# Paired Side-Chain Swaps in a Two-Helix Minibinder Against a GreA/GreB C-Terminal Domain Protein

The target is the transcription elongation factor GreA/GreB C-terminal domain-containing protein from Pseudobdellovibrionaceae.

Target sequence: MLNKSQLLKLLKDKTRQDLESALTAARNTYDVATHEDNKAENKYDTRGLEASYLAGAQAKRAADIKLTLDMFENLQLREFKEDSKIALTALIEIQHQDKSQLVFLLPRGGGLSVQIEGQGVQVITPESPLGKALIGRECGDVVEVPTGAILKEYEINQLS

Starting binder sequence: SIIEYLELEKEFLREIKRIMIRTLDIGLEKVKDDVDAEIEFFKAMAPPLLIIAEIDKEIIELEEEIEEEEEEEEEQ

A model of the two together, with the target as the first chain:
Amino acid sequence: MLNKSQLLKLLKDKTRQDLESALTAARNTYDVATHEDNKAENKYDTRGLEASYLAGAQAKRAADIKLTLDMFENLQLREFKEDSKIALTALIEIQHQDKSQLVFLLPRGGGLSVQIEGQGVQVITPESPLGKALIGRECGDVVEVPTGAILKEYEINQLS
Amino acid sequence: SIIEYLELEKEFLREIKRIMIRTLDIGLEKVKDDVDAEIEFFKAMAPPLLIIAEIDKEIIELEEEIEEEEEEEEEQ
């Protein structure tokens, strides 16, 4: 049984790293855009306009990461038993054909993954196709999840 | 002269740019130790960076006008 508190700590550490990377990118865009040597080569040069849009996008990405970090820092973990219905903070083992995977159902951070004890864990949200399919289900249930043009069938093996 | 006027306008734009960048640098220094404030600072940066880019374009246009006027005076 994986330690969910340690899993959350790994997610916080990764999110802090991602936040620092996003802020570093924003600082670099600012430094380049305001540097004395940064001047247009001609009146059709779009580098200044592109820098202003890039800085905005980088700041919005940093803000989104900060929201995810704040959520992780205030998250209350719930314990689930095999007869529990899947809800937020469930750590779920699902199986497609011969392959199993671990997913962690959280309010934010979809797409994040970490390694713990040699196992990969991927964060999913209730708004994703897989998250929508899993909410309210139990161990032993089989769900069909749209994945692009196909439906994938998953069996819910474990819940914690 | 026309050239003197254009040079003065160009230098005025350079001074405006210098003041804007100094003001932004002061703002960034005040927020660098506060992640939430730093994020808000950068979220507000697109408009001033766009203005700086437009000032640079105007300076280039003035430089081209000055070159044109210098060529005309040499032909006289």

All structures here, and the direction of every change in binding, were predicted by computation and have not been confirmed by measurement.

## Trial 1: Ile39→Met and Lys43→Met

The first trial put methionine at two positions of the binder's second helix, Ile39→Met and Lys43→Met. The pair scored below the starting design, which was kept. Ile39 had rested against the target's Ala62, Ala63 and Lys66; Met39 exchanged Ala63 for Leu23. Met43 held Ala59 and added Ala63. Nearby, Val35 lost its contact with the target's Lys66. The new contacts roughly replaced the old ones at the swapped positions, so they do not clearly explain the drop.

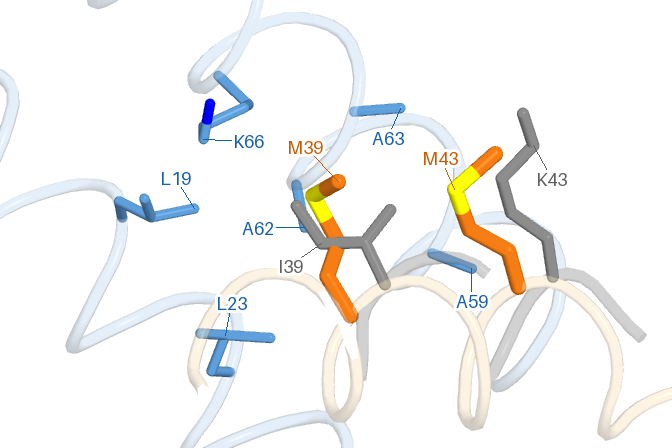
Close-up of the binder swaps Ile39→Met and Lys43→Met, with old side chains in gray, new ones in orange and the target's Leu19, Leu23, Ala59, Ala62, Ala63 and Lys66 in blue. These views use one predicted model apiece and draw its polar contacts as dashes; the text goes by what most predictions agree on, which may be fewer bonds.

## Trial 2: Glu38→Arg and Ala46→Gln

This trial combined Glu38→Arg with Ala46→Gln, both in the second helix. The predicted effect was strongly negative, and the starting design remained the best design so far. Glu38 had formed a salt bridge with the target's Arg27 and touched Leu23, while Ala46 sat against Ser52. The variant could not be placed dependably on the target, so its own contacts cannot be read. One likely factor is charge: Arg38 would face Arg27 with a like charge where there had been an opposite one.

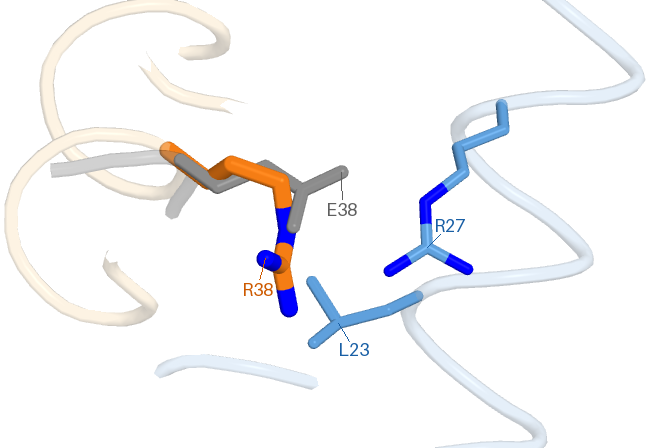
Close-up of Glu38→Arg laid onto the earlier design's pose, with the target's Leu23 and Arg27.

## Trial 3: Phe42→Leu and Met45→Lys

Next came Phe42→Leu and Met45→Lys, again in the second helix. The variant scored far below the best design so far and was not carried forward. Phe42 had lain against the target's Ala26, Arg27 and Tyr30, and Met45 had also met Tyr30. Leu42 made only marginal contact with that area, and Lys45 had no lasting contact at all. The loss of nonpolar surface probably contributed, though the pair does not show which swap cost more.

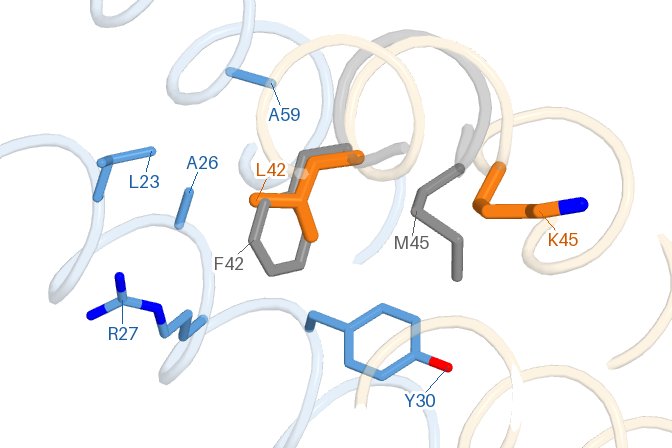
Close-up of the binder swaps Phe42→Leu and Met45→Lys, with the target's Leu23, Ala26, Arg27, Tyr30 and Ala59.

## Trial 4: Asp25→Phe and Phe42→Trp

One swap fell in each helix here: Asp25→Phe in the first and Phe42→Trp in the second. The result scored far below the best design so far, which stayed in place. Asp25 had bonded to the target's Tyr30 through both its backbone and its side chain; Phe25 kept only the backbone hydrogen bond. Trp42 retained all of Phe42's contacts and added Ala59, but Lys43 lost Ala59, Met45 lost Tyr30 and Leu49 lost Ala33. The larger Trp42 may have crowded its neighbors, and phenylalanine cannot replace the side-chain hydrogen bond of Asp25.

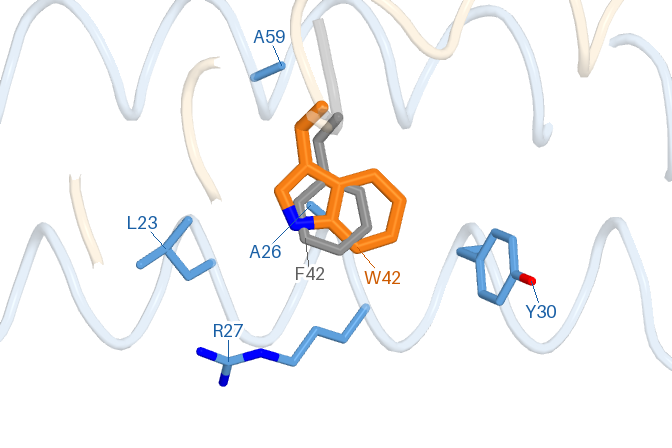
Close-up of the binder swap Phe42→Trp, with the target's Leu23, Ala26, Arg27, Tyr30 and Ala59.

## Trial 5: Phe42→Met and Ala46→Ile

Phe42→Met was tried together with Ala46→Ile. The predicted effect was negative, so the starting design was kept once more. Met42 still met the target's Ala26 and Arg27 but no longer Tyr30. Ile46 moved from Ser52 to Gly56. Leu49 gave up Ala33 and Ser52 for Tyr30, and Leu50 turned from Leu49 of the target to Tyr53. Giving up an aromatic ring beside Tyr30 may have hurt, but the contacts around Ala46 shifted as well, and the two effects cannot be separated.

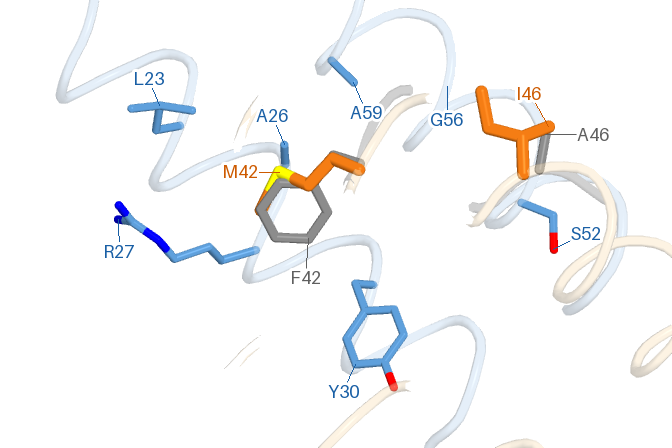
Close-up of the binder swaps Phe42→Met and Ala46→Ile, with the target's Leu23, Ala26, Arg27, Tyr30, Ser52, Gly56 and Ala59.

## Trial 6: Leu24→Ala and Asp25→Gln

Two neighbors in the first helix changed together, Leu24→Ala and Asp25→Gln. The variant scored below the best design so far and was set aside. Ala24 stayed against the target's Tyr30 and gained a backbone hydrogen bond to it. Gln25 kept its backbone hydrogen bond to Tyr30 but lost the one made by the Asp25 side chain. Elsewhere, Asp56 gained a side-chain hydrogen bond to the backbone of the target's Ala40. The smaller side chain at 24 and the missing bond at 25 are both plausible causes.

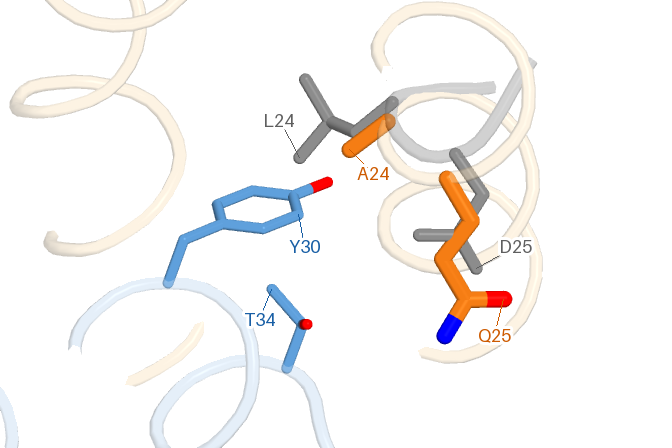
Close-up of the binder swaps Leu24→Ala and Asp25→Gln, with the target's Tyr30 and Thr34.

## Trial 7: Glu38→Trp and Ile39→Trp

Tryptophan went into two adjacent positions of the second helix, Glu38→Trp and Ile39→Trp. The outcome was far below the best design so far, and the starting design still stood. The swaps removed the salt bridge from Glu38 to the target's Arg27 and replaced the Ile39 side chain that had covered Ala62, Ala63 and Lys66. No trustworthy placement of this variant was obtained. Two bulky rings side by side were probably too large for the space, and Trp38 carries no charge to pair with Arg27.

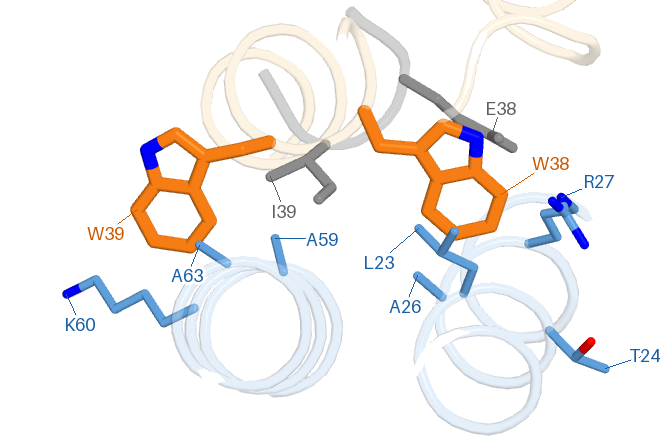
Close-up of Glu38→Trp and Ile39→Trp laid onto the earlier design's pose, with the target's Leu23, Thr24, Ala26, Arg27, Ala59, Lys60 and Ala63.

## Trial 8: Leu24→Phe and Ala53→Leu

This trial joined Leu24→Phe in the first helix to Ala53→Leu in the second. It scored below the best design so far, and neither swap was kept. Phe24 remained against the target's Tyr30, as Leu24 had been. Leu53 held Ala53's contact with Gly48 and added Leu49. Glu61 lost its contact with the target's Lys43, while Asp36 no longer sat near the like-charged Asp70. These contacts, some lost and some improved, do not account for the result.

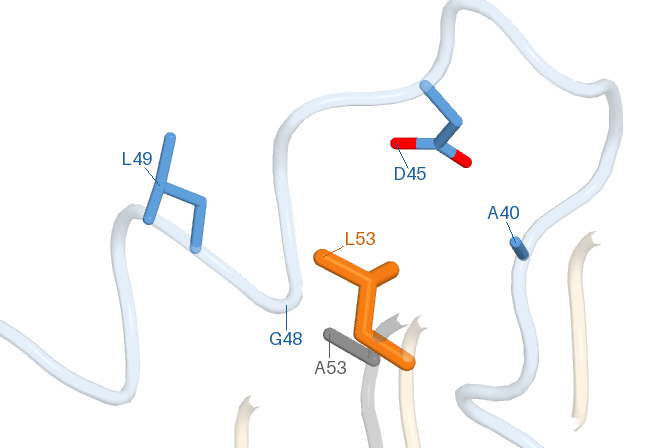
Close-up of the binder swap Ala53→Leu, with the target's Ala40, Asp45, Gly48 and Leu49.

## Trial 9: Asp25→His and Asp56→Asn

Asp25→His in the first helix was paired with Asp56→Asn in the second. The predicted effect was positive, and this variant became the best design so far. His25 kept both the backbone and the side-chain hydrogen bond to the target's Tyr30 and also lay against it. Asn56 stayed at the edge of the interface, lightly touching Asn38, Lys39 and Ala40. Leu24 gained a backbone hydrogen bond to Tyr30, and Lys17 gained a side-chain bond to the backbone of Asn38. A likely reason is that histidine offers both a polar group and an aromatic ring to Tyr30, though Asn56 may share the credit.

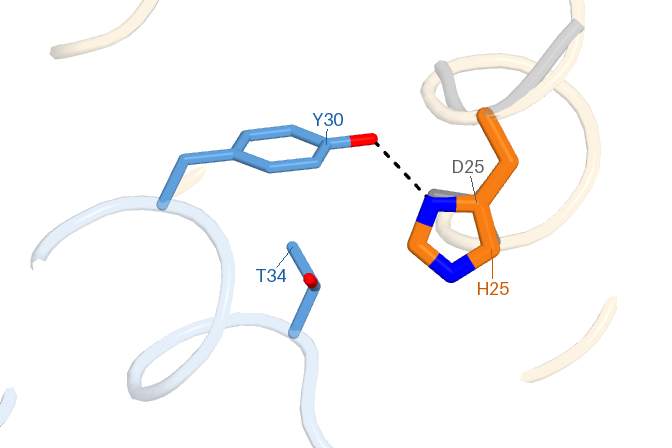
Close-up of the binder swap Asp25→His, with the target's Tyr30 and Thr34.

## Trial 10: His25→Tyr and Ala53→Tyr

Two tyrosines were added to the new best design, His25→Tyr and Ala53→Tyr. The variant scored far below it and was dropped. Tyr25 kept the backbone hydrogen bond to the target's Tyr30 but neither the side-chain bond nor the close contact of His25. Tyr53 still met Gly48 and reached Leu49. Around them, Leu24 lost its backbone bond to Tyr30, Phe41 lost Tyr30 and Leu50 lost Leu49. The added bulk may have disturbed these neighbors, but the pair does not show which tyrosine was responsible.

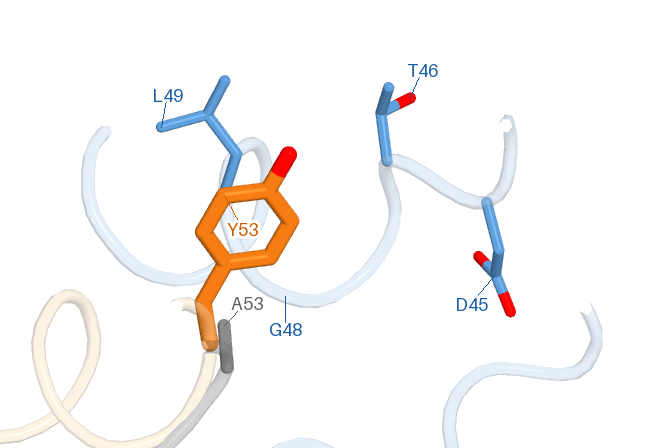
Close-up of the binder swap Ala53→Tyr, with the target's Asp45, Thr46, Gly48 and Leu49.

## Trial 11: Leu24→Met and Leu50→Ala

Leu24→Met in the first helix was joined to Leu50→Ala in the second. The pair scored above the best design so far and took its place. Met24 preserved both of Leu24's interactions with the target's Tyr30, the backbone hydrogen bond and the side-chain contact. Ala50 only grazed Leu49 and Ser52, where Leu50 had met Leu49 more fully. Side-chain hydrogen bonds from Lys17 to the backbone of Asn38 and from Lys57 to the backbone of Asp45 also disappeared. The contacts do not explain the gain.

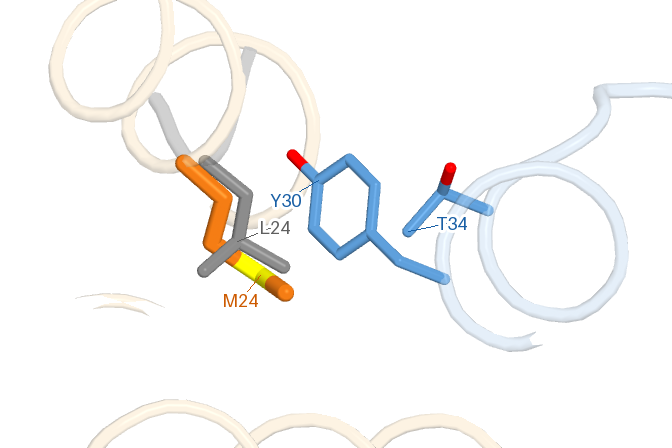
Close-up of the binder swap Leu24→Met, with the target's Tyr30 and Thr34.

## Trial 12: His25→Gln and Glu61→Met

Position 25 changed again, with His25→Gln alongside Glu61→Met near the far end of the second helix. The predicted effect was negative, and the best design so far was unchanged. His25 had held two hydrogen bonds to the target's Tyr30 and lain against both Tyr30 and Thr34; Gln25 merely brushed Tyr30. Met61 kept the contact with the target's Lys43 but not the negative charge that suits a lysine. The losses at position 25 are the more visible ones, though Met61 could have contributed.

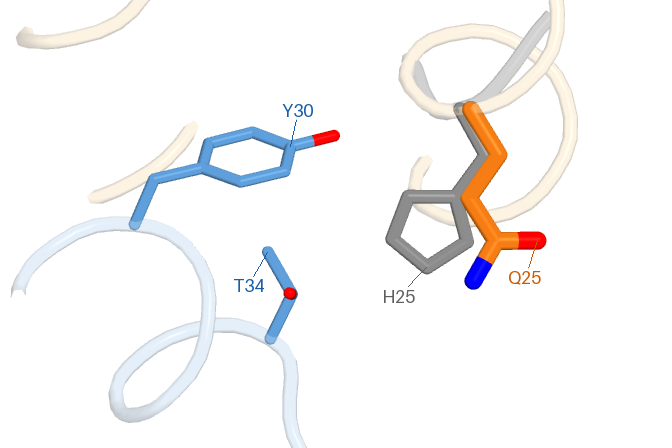
Close-up of the binder swap His25→Gln, with the target's Tyr30 and Thr34.

## Trial 13: Leu28→Lys and Ile60→Ala

The swaps were Leu28→Lys in the first helix and Ile60→Ala in the second. Together they scored above the best design so far and were carried forward. Lys28 still lay against the target's Tyr30, and Ala60 still met Ala40 and Asn42 despite its smaller size. Glu38 gained contact with Leu23, while Asn56 lost a side-chain hydrogen bond to the backbone of Asn38. With so little changed at the swapped positions, the contacts leave the improvement largely unexplained.

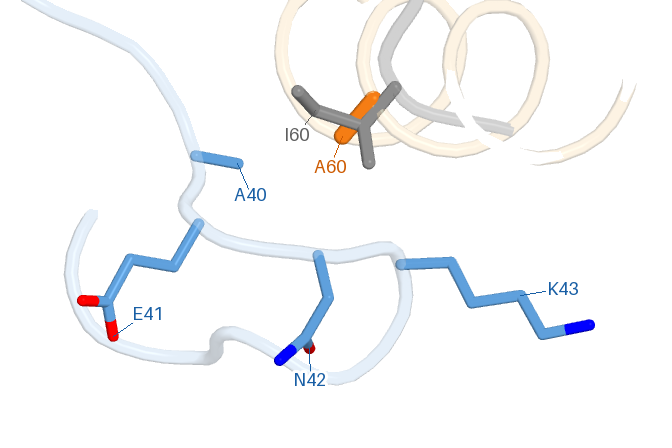
Close-up of the binder swap Ile60→Ala, with the target's Ala40, Glu41, Asn42 and Lys43.

## Trial 14: Ile39→Thr and Leu49→Glu

Two nonpolar residues of the second helix became polar, Ile39→Thr and Leu49→Glu. The variant scored far below the best design so far and was rejected. Ile39 had covered the target's Ala62, Ala63 and Lys66, and Leu49 had rested on Ala33 and Ser52. The binder's position could not be modelled with any confidence, leaving no new contacts to compare. A charged Glu49 beside Ala33 is a probable cost, as is the smaller, more polar Thr39.

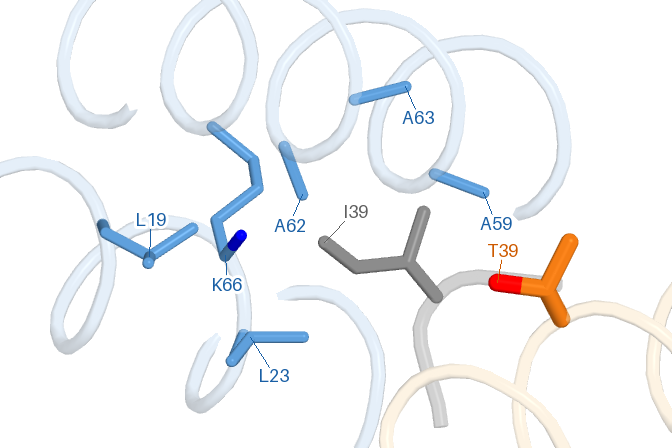
Close-up of Ile39→Thr laid onto the earlier design's pose, with the target's Leu19, Leu23, Ala59, Ala62, Ala63 and Lys66.

## Trial 15: Glu38→Gln and Leu49→Tyr

Glu38→Gln was combined with Leu49→Tyr. The variant scored level with the best design so far, which was retained. Gln38 replaced the salt bridge to the target's Arg27 with a hydrogen bond and lost Leu23. Tyr49 spread over Thr29, Tyr30, Ala33, Ala51, Ser52 and Ala55, and its side chain bonded to the backbone of Tyr30. The wider contact of Tyr49 may have offset the lost charge pairing, but the two effects were not isolated.

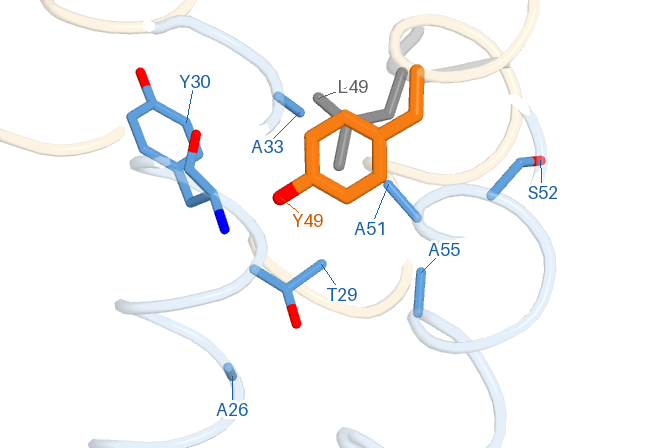
Close-up of the binder swap Leu49→Tyr, with the target's Ala26, Thr29, Tyr30, Ala33, Ala51, Ser52 and Ala55.

## Trial 16: Glu38→Gln and Phe41→Gln

Glu38→Gln returned, this time with Phe41→Gln. The predicted effect was strongly negative, and the best design so far stayed as it was. Phe41 had lain against the target's Tyr30, next to the Glu38 that paired with Arg27. No reliable arrangement of the variant emerged. Since Gln38 had been tolerated beside Tyr49, the loss of the aromatic ring at 41 is a reasonable suspect, though not a proven one.

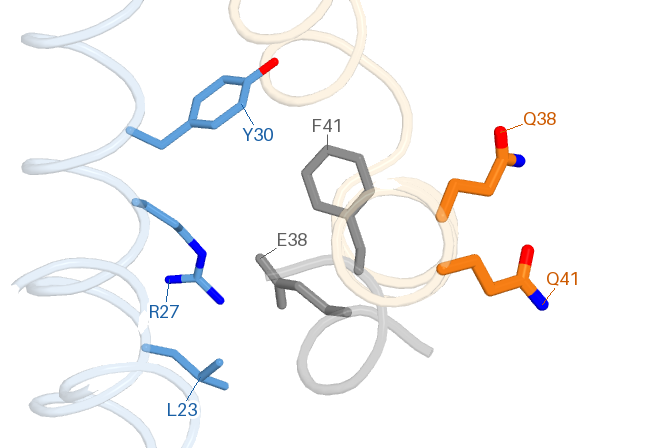
Close-up of Glu38→Gln and Phe41→Gln laid onto the earlier design's pose, with the target's Leu23, Arg27 and Tyr30.

## Trial 17: Lys28→Tyr and Phe42→Leu

Lys28→Tyr in the first helix was tried with Phe42→Leu in the second. The score was essentially unchanged, and the best design so far was kept. Tyr28 made only slight contact with the target's Arg27 and Tyr30. Leu42 kept Tyr30 but gave up Ala26 and Arg27. His25 lost its backbone hydrogen bond to Tyr30 and Glu38 lost Leu23, whereas Ile39 gained Leu23 and Lys43 gained the target's Lys60. These gains may have balanced the losses.

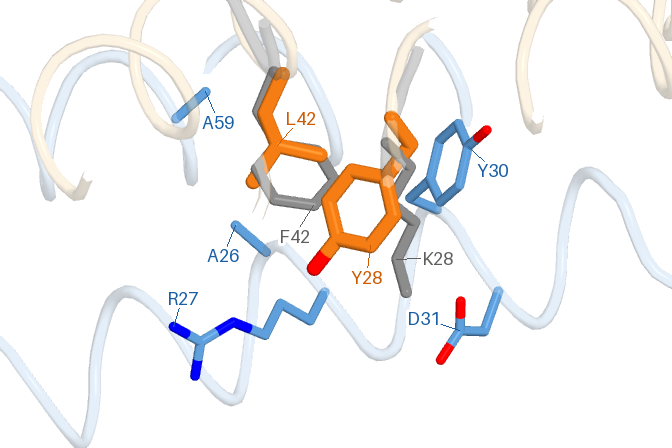
Close-up of the binder swaps Phe42→Leu and Lys28→Tyr, with the target's Ala26, Arg27, Tyr30, Asp31 and Ala59.

## The overall best design

The best design overall was the one from Trial 13, which scored far above the starting design. It carries Leu24→Met, Asp25→His, Leu28→Lys, Leu50→Ala, Asp56→Asn and Ile60→Ala.

Final binder sequence: SIIEYLELEKEFLREIKRIMIRTMHIGKEKVKDDVDAEIEFFKAMAPPLAIIAEINKEIAELEEEIEEEEEEEEEQ

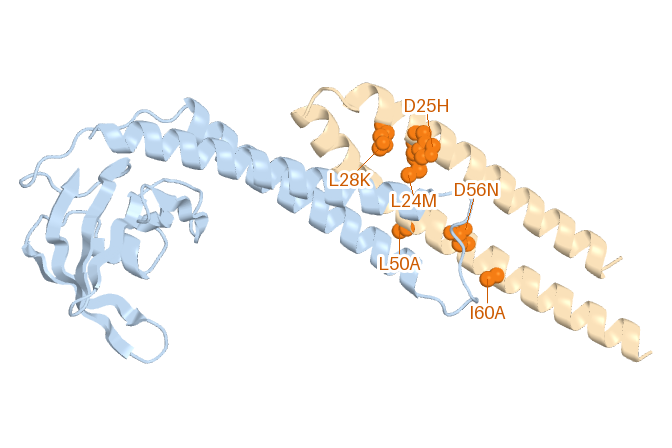
The whole final complex, with the target in pale blue, the binder in pale orange and the side chains that differ from the start as orange spheres.

## What this target wants from a binder

The predictions favor a binder that surrounds the target's Tyr30. From the first helix, position 25 wants a side chain that can both hydrogen-bond to Tyr30 and lie against it. Histidine did best there, while Phe, Gln and Tyr all appeared in losing pairs. Methionine at 24 and lysine at 28 belong to the best design, but each arrived with a partner.

In the second helix, the predictions favor an acid at 38 to pair with the target's Arg27. Glutamine was tolerated once, whereas Arg and Trp appeared only in pairs that lost heavily. Isoleucine at 39 suits the surface of Ala62, Ala63 and Lys66; Met, Trp and Thr never improved on it. Aromatic residues at 41 and 42 are the safer choice beside Tyr30, although leucine at 42 held level in one pairing. Position 49 favors a nonpolar or aromatic side chain, and a charge there is best avoided.

Toward the end of that helix, small residues appear sufficient. Alanine at 53 was never bettered by Leu or Tyr, and alanine at 50 and 60 came in with winning pairs. Because every trial changed two residues, these preferences are firmest where several pairings agree, as at 25 and 39, and weakest where a swap was seen only once.